# Side-chain replacements in a minibinder against a Nocardia NTF2 family protein

The target is a nuclear transport factor 2 family protein from Nocardia.

Target sequence: MHRAGFRRATATAFAALAVTAMTACGSDNSPDSTPTSTTTATSAATSAAAATAPTAEELQATLNGFVDPAKPTAEKEKLVAGGDKRVTNIDTMTKGLANYGTITFTVADIKTEGDQATGQVTITSPHGPAGPMPMTWQHSAAGWQLSDASACQILAMGMAPCQP

Starting binder sequence: DEMERMFREMERLFRRNRNKNQQYEMLFYFFMDYYYYLRRRGGRMSERERRRMMRGFRRFHEYFKRMIRRAQ

In silico complex, binder last:
């Protein structure tokens, strides 16, 4: 049975108490002090990612819209790179999913490289969650669109698989 | 019949591989729901519609097998 903390040396980190006496900084300098300091460099990188990278919500919206039985096929085409070439498959999927119930997607672990993004997708249906499975998106003038390969995975689930 | 044989093969593949990838349960449920839908609709389907749906059924069967192989 082990019980001890491994290093009492961490106690020295607590000796930075004098630094926390910078409470004076906060209270002493009441408002005249510019908030300094522990300016977390929340990051230019984060900002740059936000400027070029998609949000999880954006990517989820492409998937959720693609399977939405109330969304017209013409609108679903816009969610997919090259979707105009998949009109018949999209229409067939929509009809096949009409009997399935609600399907939603959760996208996590988004990685962006230029005009491509990859995310780990969990699919939630009346049978519960499934996944994660990797899917990809492409960026163009139309915005972020589901890649043709990933759209074809979803079309297969809708019994409308792409032609080989 | 061919549809039943494909369904039974898919069921066996799913059972052997269910713990290898969490998405397989979802894929199998889509396939199972579609199989029973086709069985219920049976003779109420035009022959053209039946052929189209059987093509989709076969393609999904092939797709699922590829998914399992890639997970090996």
């Amino acid at each position: 049975m082990h019980r001890a903390g491994f290093r009492r040396a961490t106690a020295t980190a607590f000796a930075a108490l004098a630094v926390t006496a910078m409470t004076a900084c906060g209270s002493d300098n009441s408002p005249d002090s510019t908030p300094t300091s522990t300016t977390t460099a929340t990051s230019a990188a984060t900002s740059a990612a936000a400027a070029t990278a998609p949000t999880a919500e954006e990517l989820q919206a492409t998937l959720n819209g693609f399977v939405d039985p109330a969304k017209p096929t013409a609108e679903k085409e816009k969610l997919v790179a090259g979707g105009d070439k998949r009109v018949t498959n999209i229409d067939t999927m929509t009809k096949g999913l009409a009997n399935y119930g609600t399907i939603t997607f959760t996208v996590a672990d988004i990685k962006t490289e230029g005009d491509q993004a990859t995310g780990q997708v969990t699919i939630t249906s009346p049978h519960g969650p499934a996944g994660p499975m990797p899917m990809t998106w492409q960026h163009s003038a139309a915005g972020w669109q589901l890649s043709d390969a990933s759209a074809c995975q979803i079309l297969a689930m809708g019994m409308a698989p792409c032609q080989p | 019949d061919e549809m039943e044989r494909m369904f039974r093969e898919m069921e066996r593949l799913f059972r052997r591989n269910r713990n290898k990838n969490q998405q397989y349960e979802m894929l199998f449920y889509f396939f199972m729901d579609y199989y029973y839908y086709l069985r219920r609709r049976g003779g109420r389907m035009s022959e053209r519609e039946r052929r189209r749906m059987m093509r989709g059924f076969r393609r999904f069967h092939e797709y699922f097998k590829r998914m399992i192989r890639r997970a090996q």

All structures and binding changes here are computed predictions, not measurements.

## Step 1: positions 26 and 30

With p.Met26Ile + p.Phe30Lys, the binder ranks lower than the starting design, which remains the current lead. Both replacements lie in binder helix 2, and one trades an aromatic ring for a positive charge. Neither design has a reliable placement on the target, so contacts cannot explain the difference.

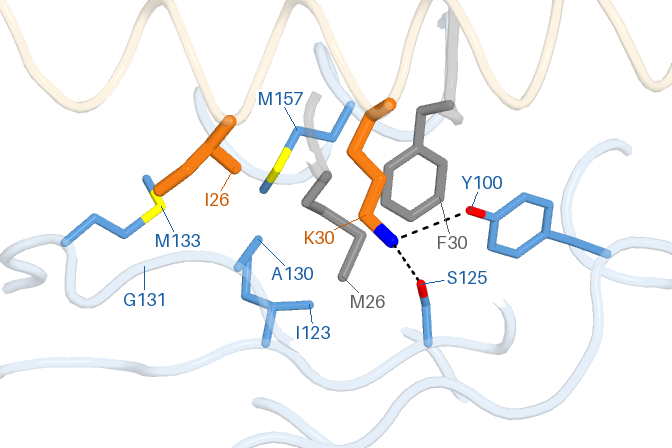
Binder p.Met26Ile + p.Phe30Lys near target Tyr100, Ile123, Met133 and Met157, with old side chains gray, new ones orange and target residues blue. These views use one predicted model apiece and draw its polar contacts as dashes; the text counts only contacts that most of the models share.

## Step 2: positions 29 and 60

The pair p.Tyr29Asn + p.Phe60Tyr is computed to be unfavorable and is dropped. It removes a ring from helix 2 and adds a hydroxyl in helix 3, but the binding geometry stays uncertain.

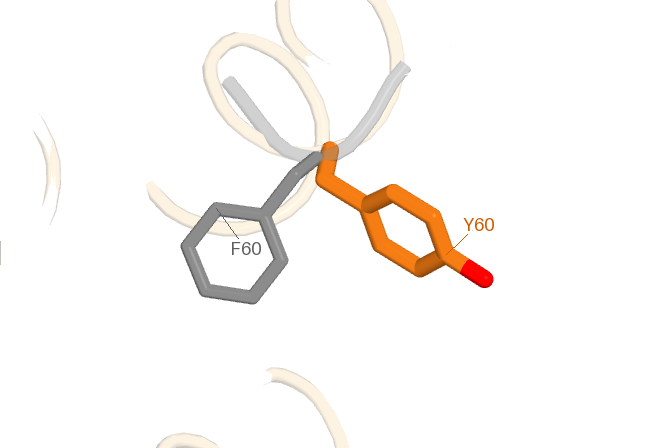
Binder p.Phe60Tyr, with the old binder overlaid on the new pose and no target residue close enough to draw.

## Step 3: position 63

Predicted affinity decreases with p.Tyr63Gln, and the current lead stands. A flexible amide replaces a broad ring in helix 3, though without a dependable pose the loss cannot be traced to a contact.

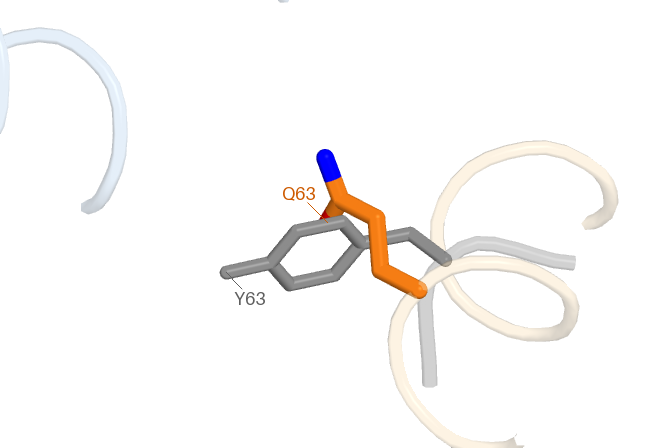
Binder p.Tyr63Gln, with the old binder overlaid on the new pose and no target residue within drawing range.

## Step 4: positions 27, 56 and 60

The combination p.Leu27Asn + p.Gly56Lys + p.Phe60Tyr ranks about level with the current lead and is not kept. All three replacements add polarity, and the binder's placement remains unresolved.

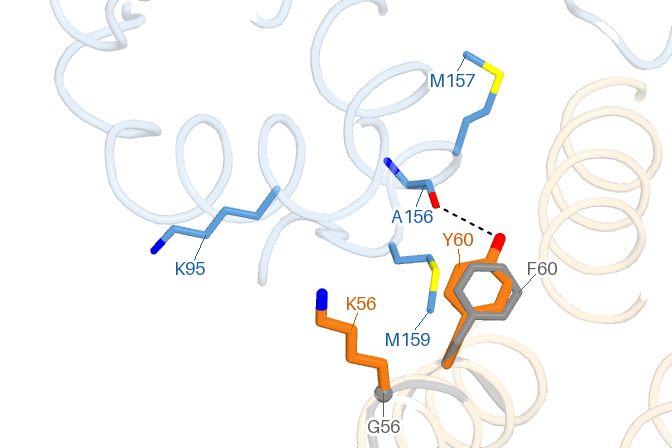
Binder p.Gly56Lys + p.Phe60Tyr near target Lys95, Ala156, Met157 and Met159, with the old binder overlaid on the new pose.

## Step 5: positions 23, 26 and 60

With p.Gln23Leu + p.Met26Ile + p.Phe60Ser, predicted affinity increases, and this design becomes the current lead. A well-defined pose now appears. Binder Leu23 rests against target Met133 and Gln153, while binder Ile26 nestles among target Ile123, Ala130, Met133 and Met157. In helix 3, binder Ser60 meets target Met159.

Leucine and isoleucine plausibly suit this largely nonpolar patch because they shield it from water without burying polar groups. No replacement earns the credit alone, and Ile26 also appears in the lower-ranked design of step 1.

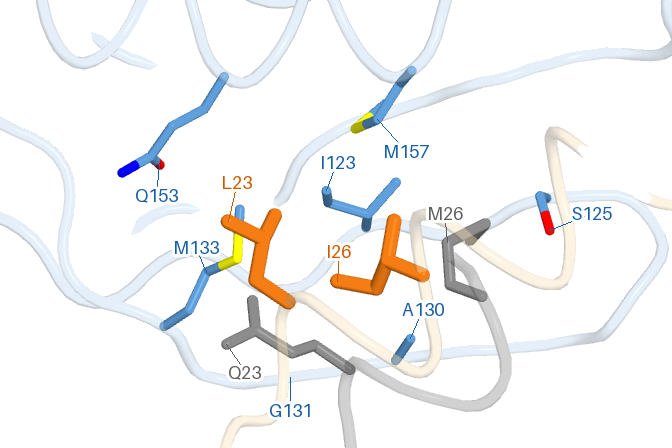
Binder p.Gln23Leu + p.Met26Ile beside target Ile123, Ala130, Met133, Gln153 and Met157.

## Step 6: positions 26, 56 and 60

The set p.Ile26Phe + p.Gly56Ile + p.Ser60Met ranks far lower and is discarded. In the current lead, binder Ile26 fills the patch around target Ile123 and Met157, while binder Gly56 grazes target Met159 and binder Ser60 lies against it. Every replacement adds bulk, so crowding may be why the variant has no trustworthy pose.

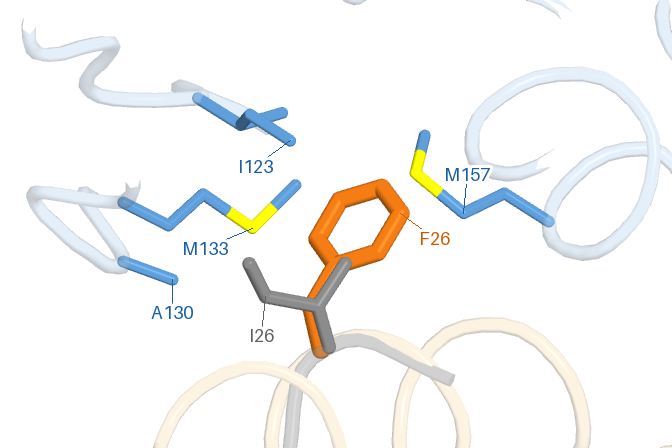
Binder p.Ile26Phe overlaid on the earlier pose, with target Ile123, Ala130, Met133 and Met157.

## Step 7: positions 26, 33 and 63

Predicted affinity decreases sharply with p.Ile26Val + p.Asp33Glu + p.Tyr63Met, so the current lead stays. Binder Asp33 hydrogen-bonds to target Tyr100 and His127, and binder Tyr63 covers target Ala156 and Pro161; the variant cannot be placed reliably. Glutamate keeps the charge but may overshoot those hydrogen-bond partners. Valine offers less filling at 26, and methionine lacks a flat face to lay against proline. Any of these could contribute.

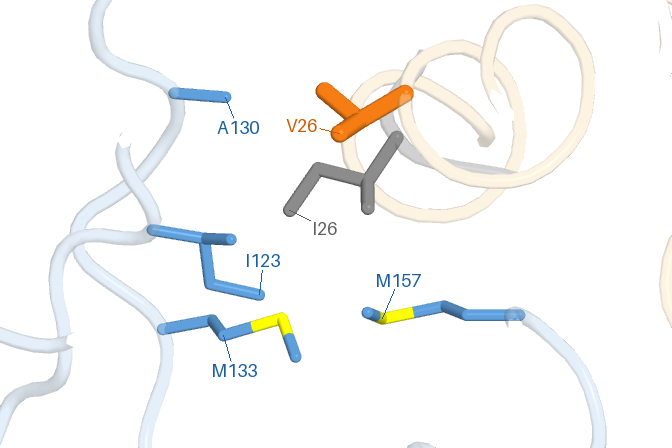
Binder p.Ile26Val overlaid on the earlier pose, among target Ile123, Ala130, Met133 and Met157.

## Step 8: position 29

On its own, p.Tyr29Asp is computed to be unfavorable and is not kept. Binder Tyr29 leans on His127 in a target loop, and the pose becomes uncertain without it. A short, charged side chain probably cannot match the surface that a ring presents to histidine.

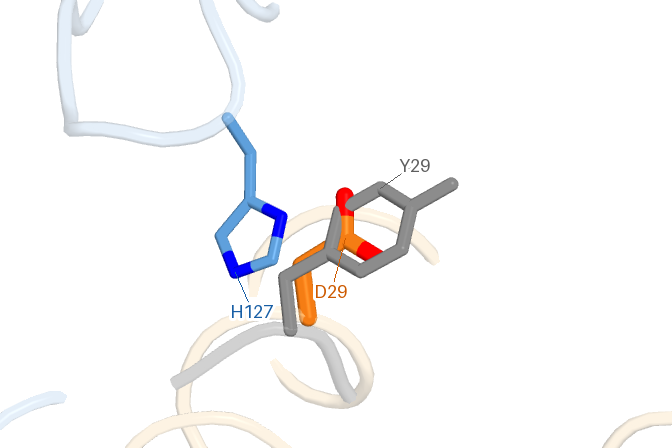
Binder p.Tyr29Asp overlaid on the earlier pose, next to target His127.

## Step 9: position 56

The single replacement p.Gly56Ile ranks far below the current lead and is dropped. Binder Gly56 only brushes target Met159, yet isoleucine here leaves no convincing pose. Its bulk, branching close to the backbone, may obstruct the approach of helix 3 to that loop. This replacement could by itself account for the loss in step 6.

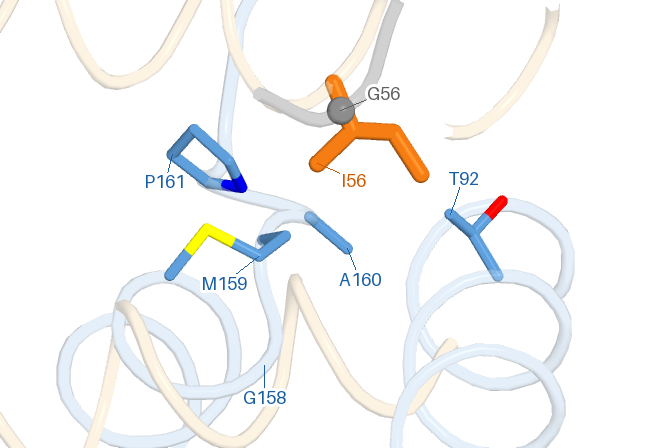
Binder p.Gly56Ile overlaid on the earlier pose, near target Thr92 and Gly158 through Pro161.

## Step 10: positions 30, 37 and 57

With p.Phe30Lys + p.Tyr37Ile + p.Phe57Ala, predicted affinity decreases, the pose becomes doubtful and the current lead holds. Binder Phe30 sits against target Tyr100, Ile103 and Met157, where burying a lysine charge would probably be costly. Isoleucine also cannot reproduce the hydrogen bond from binder Tyr37 to target Asn99, while binder Phe57 has only a glancing contact with target Met159 to lose. Their separate effects are unknown.

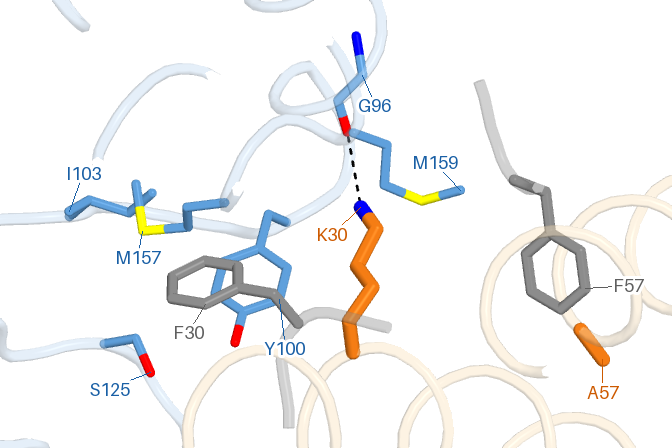
Binder p.Phe30Lys + p.Phe57Ala with target Tyr100, Ile103, Met157 and Met159.

## Step 11: positions 22, 31 and 34

The trio p.Gln22Glu + p.Phe31Trp + p.Tyr34Leu is computed to be strongly unfavorable and is set aside. Binder Gln22 touches target Gly131, and binder Phe31 and Tyr34 both press on target Met159; no clear pose survives the replacements. Aromatic rings pair well with methionine's polarizable sulfur, so enlarging one ring and removing the other may spoil the fit. The new charge at 22 could also matter.

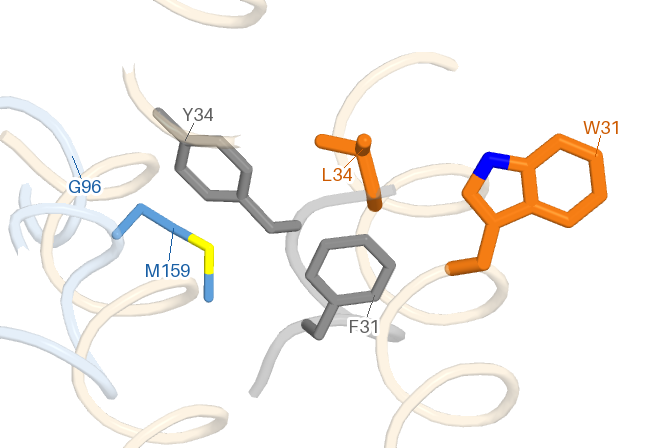
Binder p.Phe31Trp + p.Tyr34Leu overlaid on the earlier pose, with target Gly96 and Met159.

## Step 12: positions 29 and 66

Predicted affinity decreases steeply with p.Tyr29Ala + p.Arg66Tyr, and neither is kept. The contact of binder Tyr29 with target His127 and the hydrogen bond from binder Arg66 to target Gln163 give way to an uncertain placement. This agrees with step 8 on the value of a ring at 29, although the arginine may share responsibility.

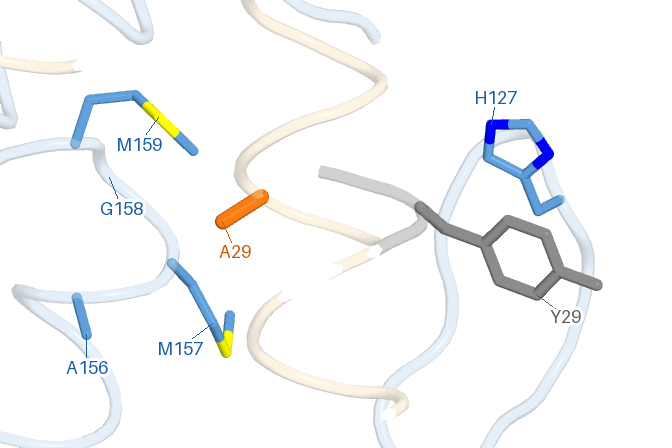
Binder p.Tyr29Ala overlaid on the earlier pose, with target His127 and Ala156 through Met159.

## Step 13: positions 34, 37 and 59

The design carrying p.Tyr34Leu + p.Tyr37Arg + p.Arg59Phe ranks much lower and is discarded. Binder Tyr34, Tyr37 and Arg59 contact target Met159, Asn99 and Pro161 respectively, and their replacement leaves the pose undefined. Leu34 recurs from step 11, which casts suspicion on losing that ring without isolating it.

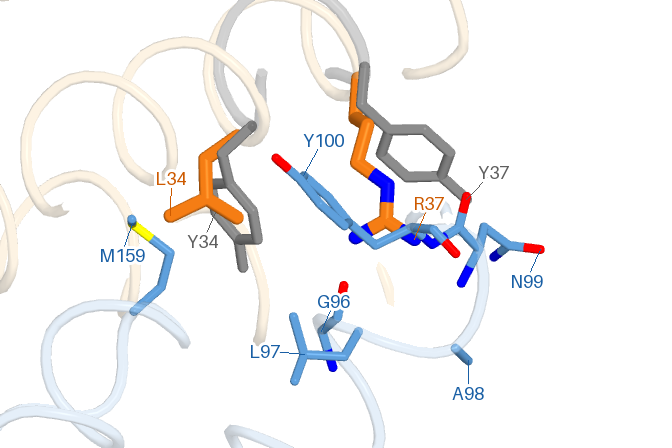
Binder p.Tyr34Leu + p.Tyr37Arg overlaid on the earlier pose, with target Gly96 through Tyr100 and Met159.

## Step 14: positions 22, 23 and 57

Together, p.Gln22Leu + p.Leu23His + p.Phe57Tyr are computed to be unfavorable, leaving the current lead in place. The variant has no secure pose. A polar histidine may suit target Met133 less well than binder Leu23 does, but the contact of binder Gln22 with target Gly131 and the faint one of binder Phe57 with target Met159 are disturbed too.

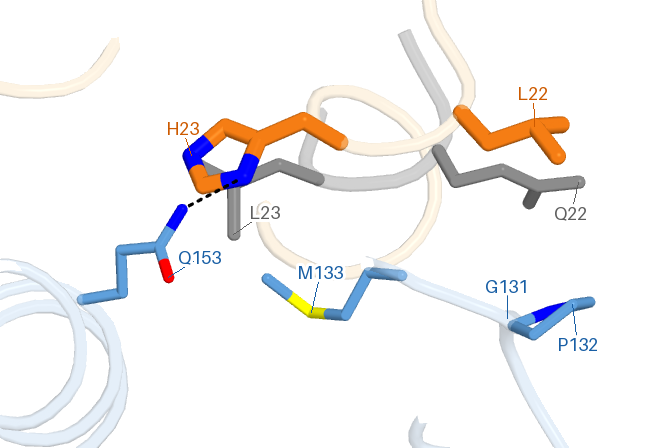
Binder p.Gln22Leu + p.Leu23His beside target Gly131, Pro132, Met133 and Gln153.

## Step 15: positions 32, 41 and 60

For p.Met32Thr + p.Arg41Leu + p.Ser60Ile, predicted affinity decreases, and the set is dropped. Binder Met32 scarcely reaches target His127, and binder Arg41 has no consistent partner. The loss of a firm pose may therefore reflect crowding where binder Ser60 meets target Met159, although threonine could also weaken helix 2.

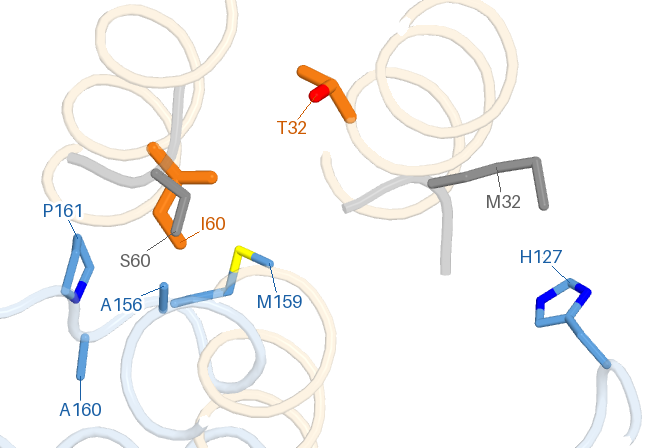
Binder p.Met32Thr + p.Ser60Ile overlaid on the earlier pose, with target His127, Ala156, Met159 and Pro161.

## Step 16: position 22

With p.Gln22Pro alone, the design ranks far higher and becomes the current lead. Binder Gln22 contacts target Gly131; proline keeps that contact and also reaches target Met133. Its compact, nonpolar ring appears to extend the patch formed by binder Leu23 and Ile26. Proline usually disrupts the middle of a helix, but here, near the start of helix 2, its rigidity may help hold the backbone in position.

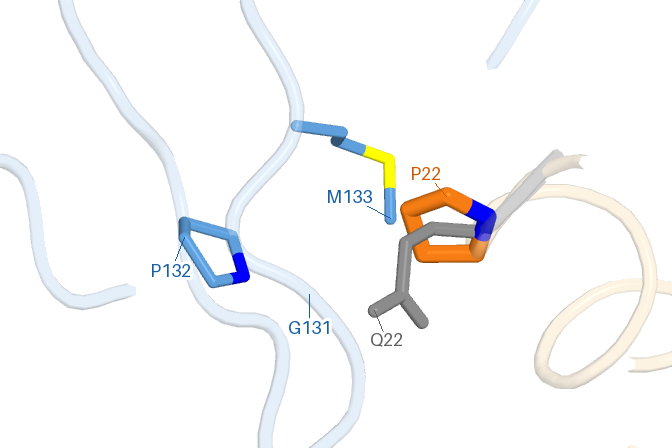
Binder p.Gln22Pro beside target Gly131, Pro132 and Met133.

## Step 17: positions 56 and 57

The pair p.Gly56Asn + p.Phe57Tyr is computed to be favorable and is carried forward in the current lead. Binder Asn56 keeps glycine's light contact with target Met159 and also skims target Thr92. Binder Tyr57 just reaches target Met159, whereas Phe57 has no lasting contact in the preceding design. Meanwhile, binder Tyr37 loses its hydrogen bond and packing with target Asn99, and binder Arg59 leaves target Pro161.

These contacts do not readily explain the gain, and neither replacement is isolated. Compared with step 9, however, the result suggests that position 56 can accept a side chain if its shape and polarity suit.

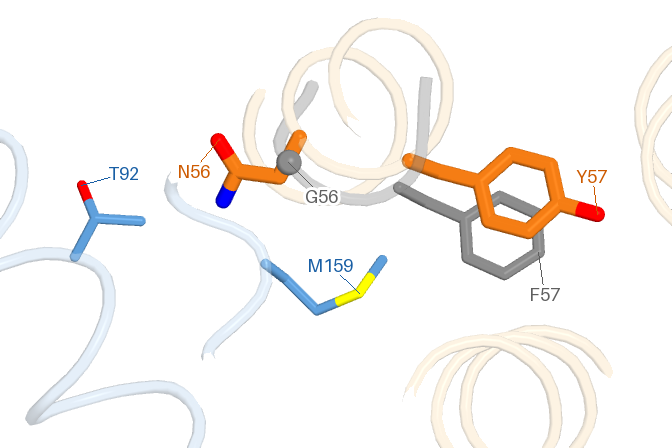
Binder p.Gly56Asn + p.Phe57Tyr with target Thr92 and Met159.

## Step 18: position 31

Predicted affinity decreases with p.Phe31Tyr, so the current lead keeps phenylalanine. Both binder rings lie against target Met159, and the contacts alone do not account for the difference. The added hydroxyl may lose contact with water without gaining a hydrogen-bond partner.

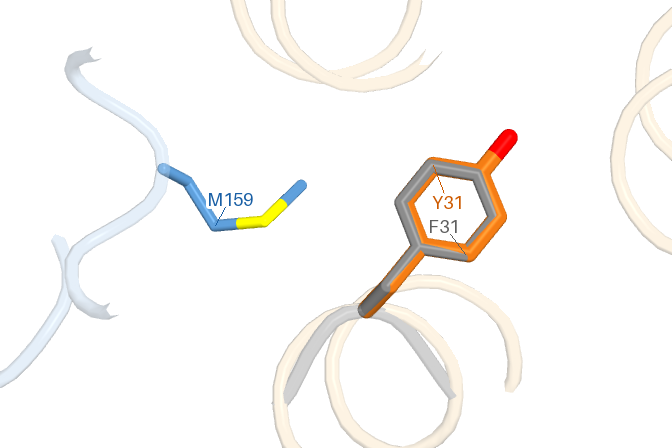
Binder p.Phe31Tyr next to target Met159.

## What the predictions favor

The best design comes from step 17 and carries p.Gln22Pro + p.Gln23Leu + p.Met26Ile + p.Gly56Asn + p.Phe57Tyr + p.Phe60Ser. It ranks far higher than the start and has a confidently predicted interface.

Final binder sequence: DEMERMFREMERLFRRNRNKNPLYEILFYFFMDYYYYLRRRGGRMSERERRRMMRNYRRSHEYFKRMIRRAQ

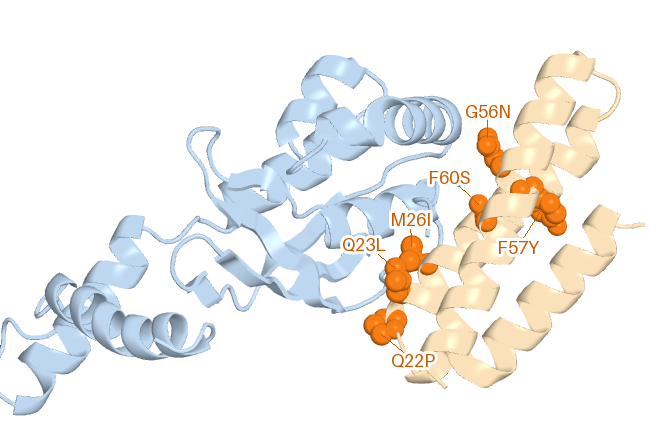
The final complex, with the target pale blue, the binder pale orange and side chains that differ from the start as orange spheres.

The predictions favor a nonpolar face on binder helix 2. Binder Pro22, Leu23 and Ile26 cover the target surface around Ile123, Gly131 and Met133, and binder Leu27 meets target Ala156 and Met157. Binder Phe30 sits among target Leu97, Tyr100, Ile103, Ser125 and Met157. Alongside, binder Tyr29 lays a ring on target His127, and the short acid of binder Asp33 hydrogen-bonds to target Tyr100 and His127.

Target Met159 appears to prefer the rings of binder Phe31 and Tyr34, with a small residue such as serine at binder position 60. Farther along helix 3, binder Tyr63 covers target Ala156 and Pro161, and binder Arg66 rests on target Pro164. Binder Asn56 and Tyr57 are favored as a pair, while the contacts of binder Tyr37 and Arg59 appear dispensable.

The clearest binder replacements to avoid, each computed to be unfavorable alone, are aspartate at 29, tyrosine at 31, isoleucine at 56 and, in the starting design, glutamine at 63. Combined replacements argue more tentatively against a charge at 30, a longer acid at 33, loss of the ring at 34 and bulk at 60.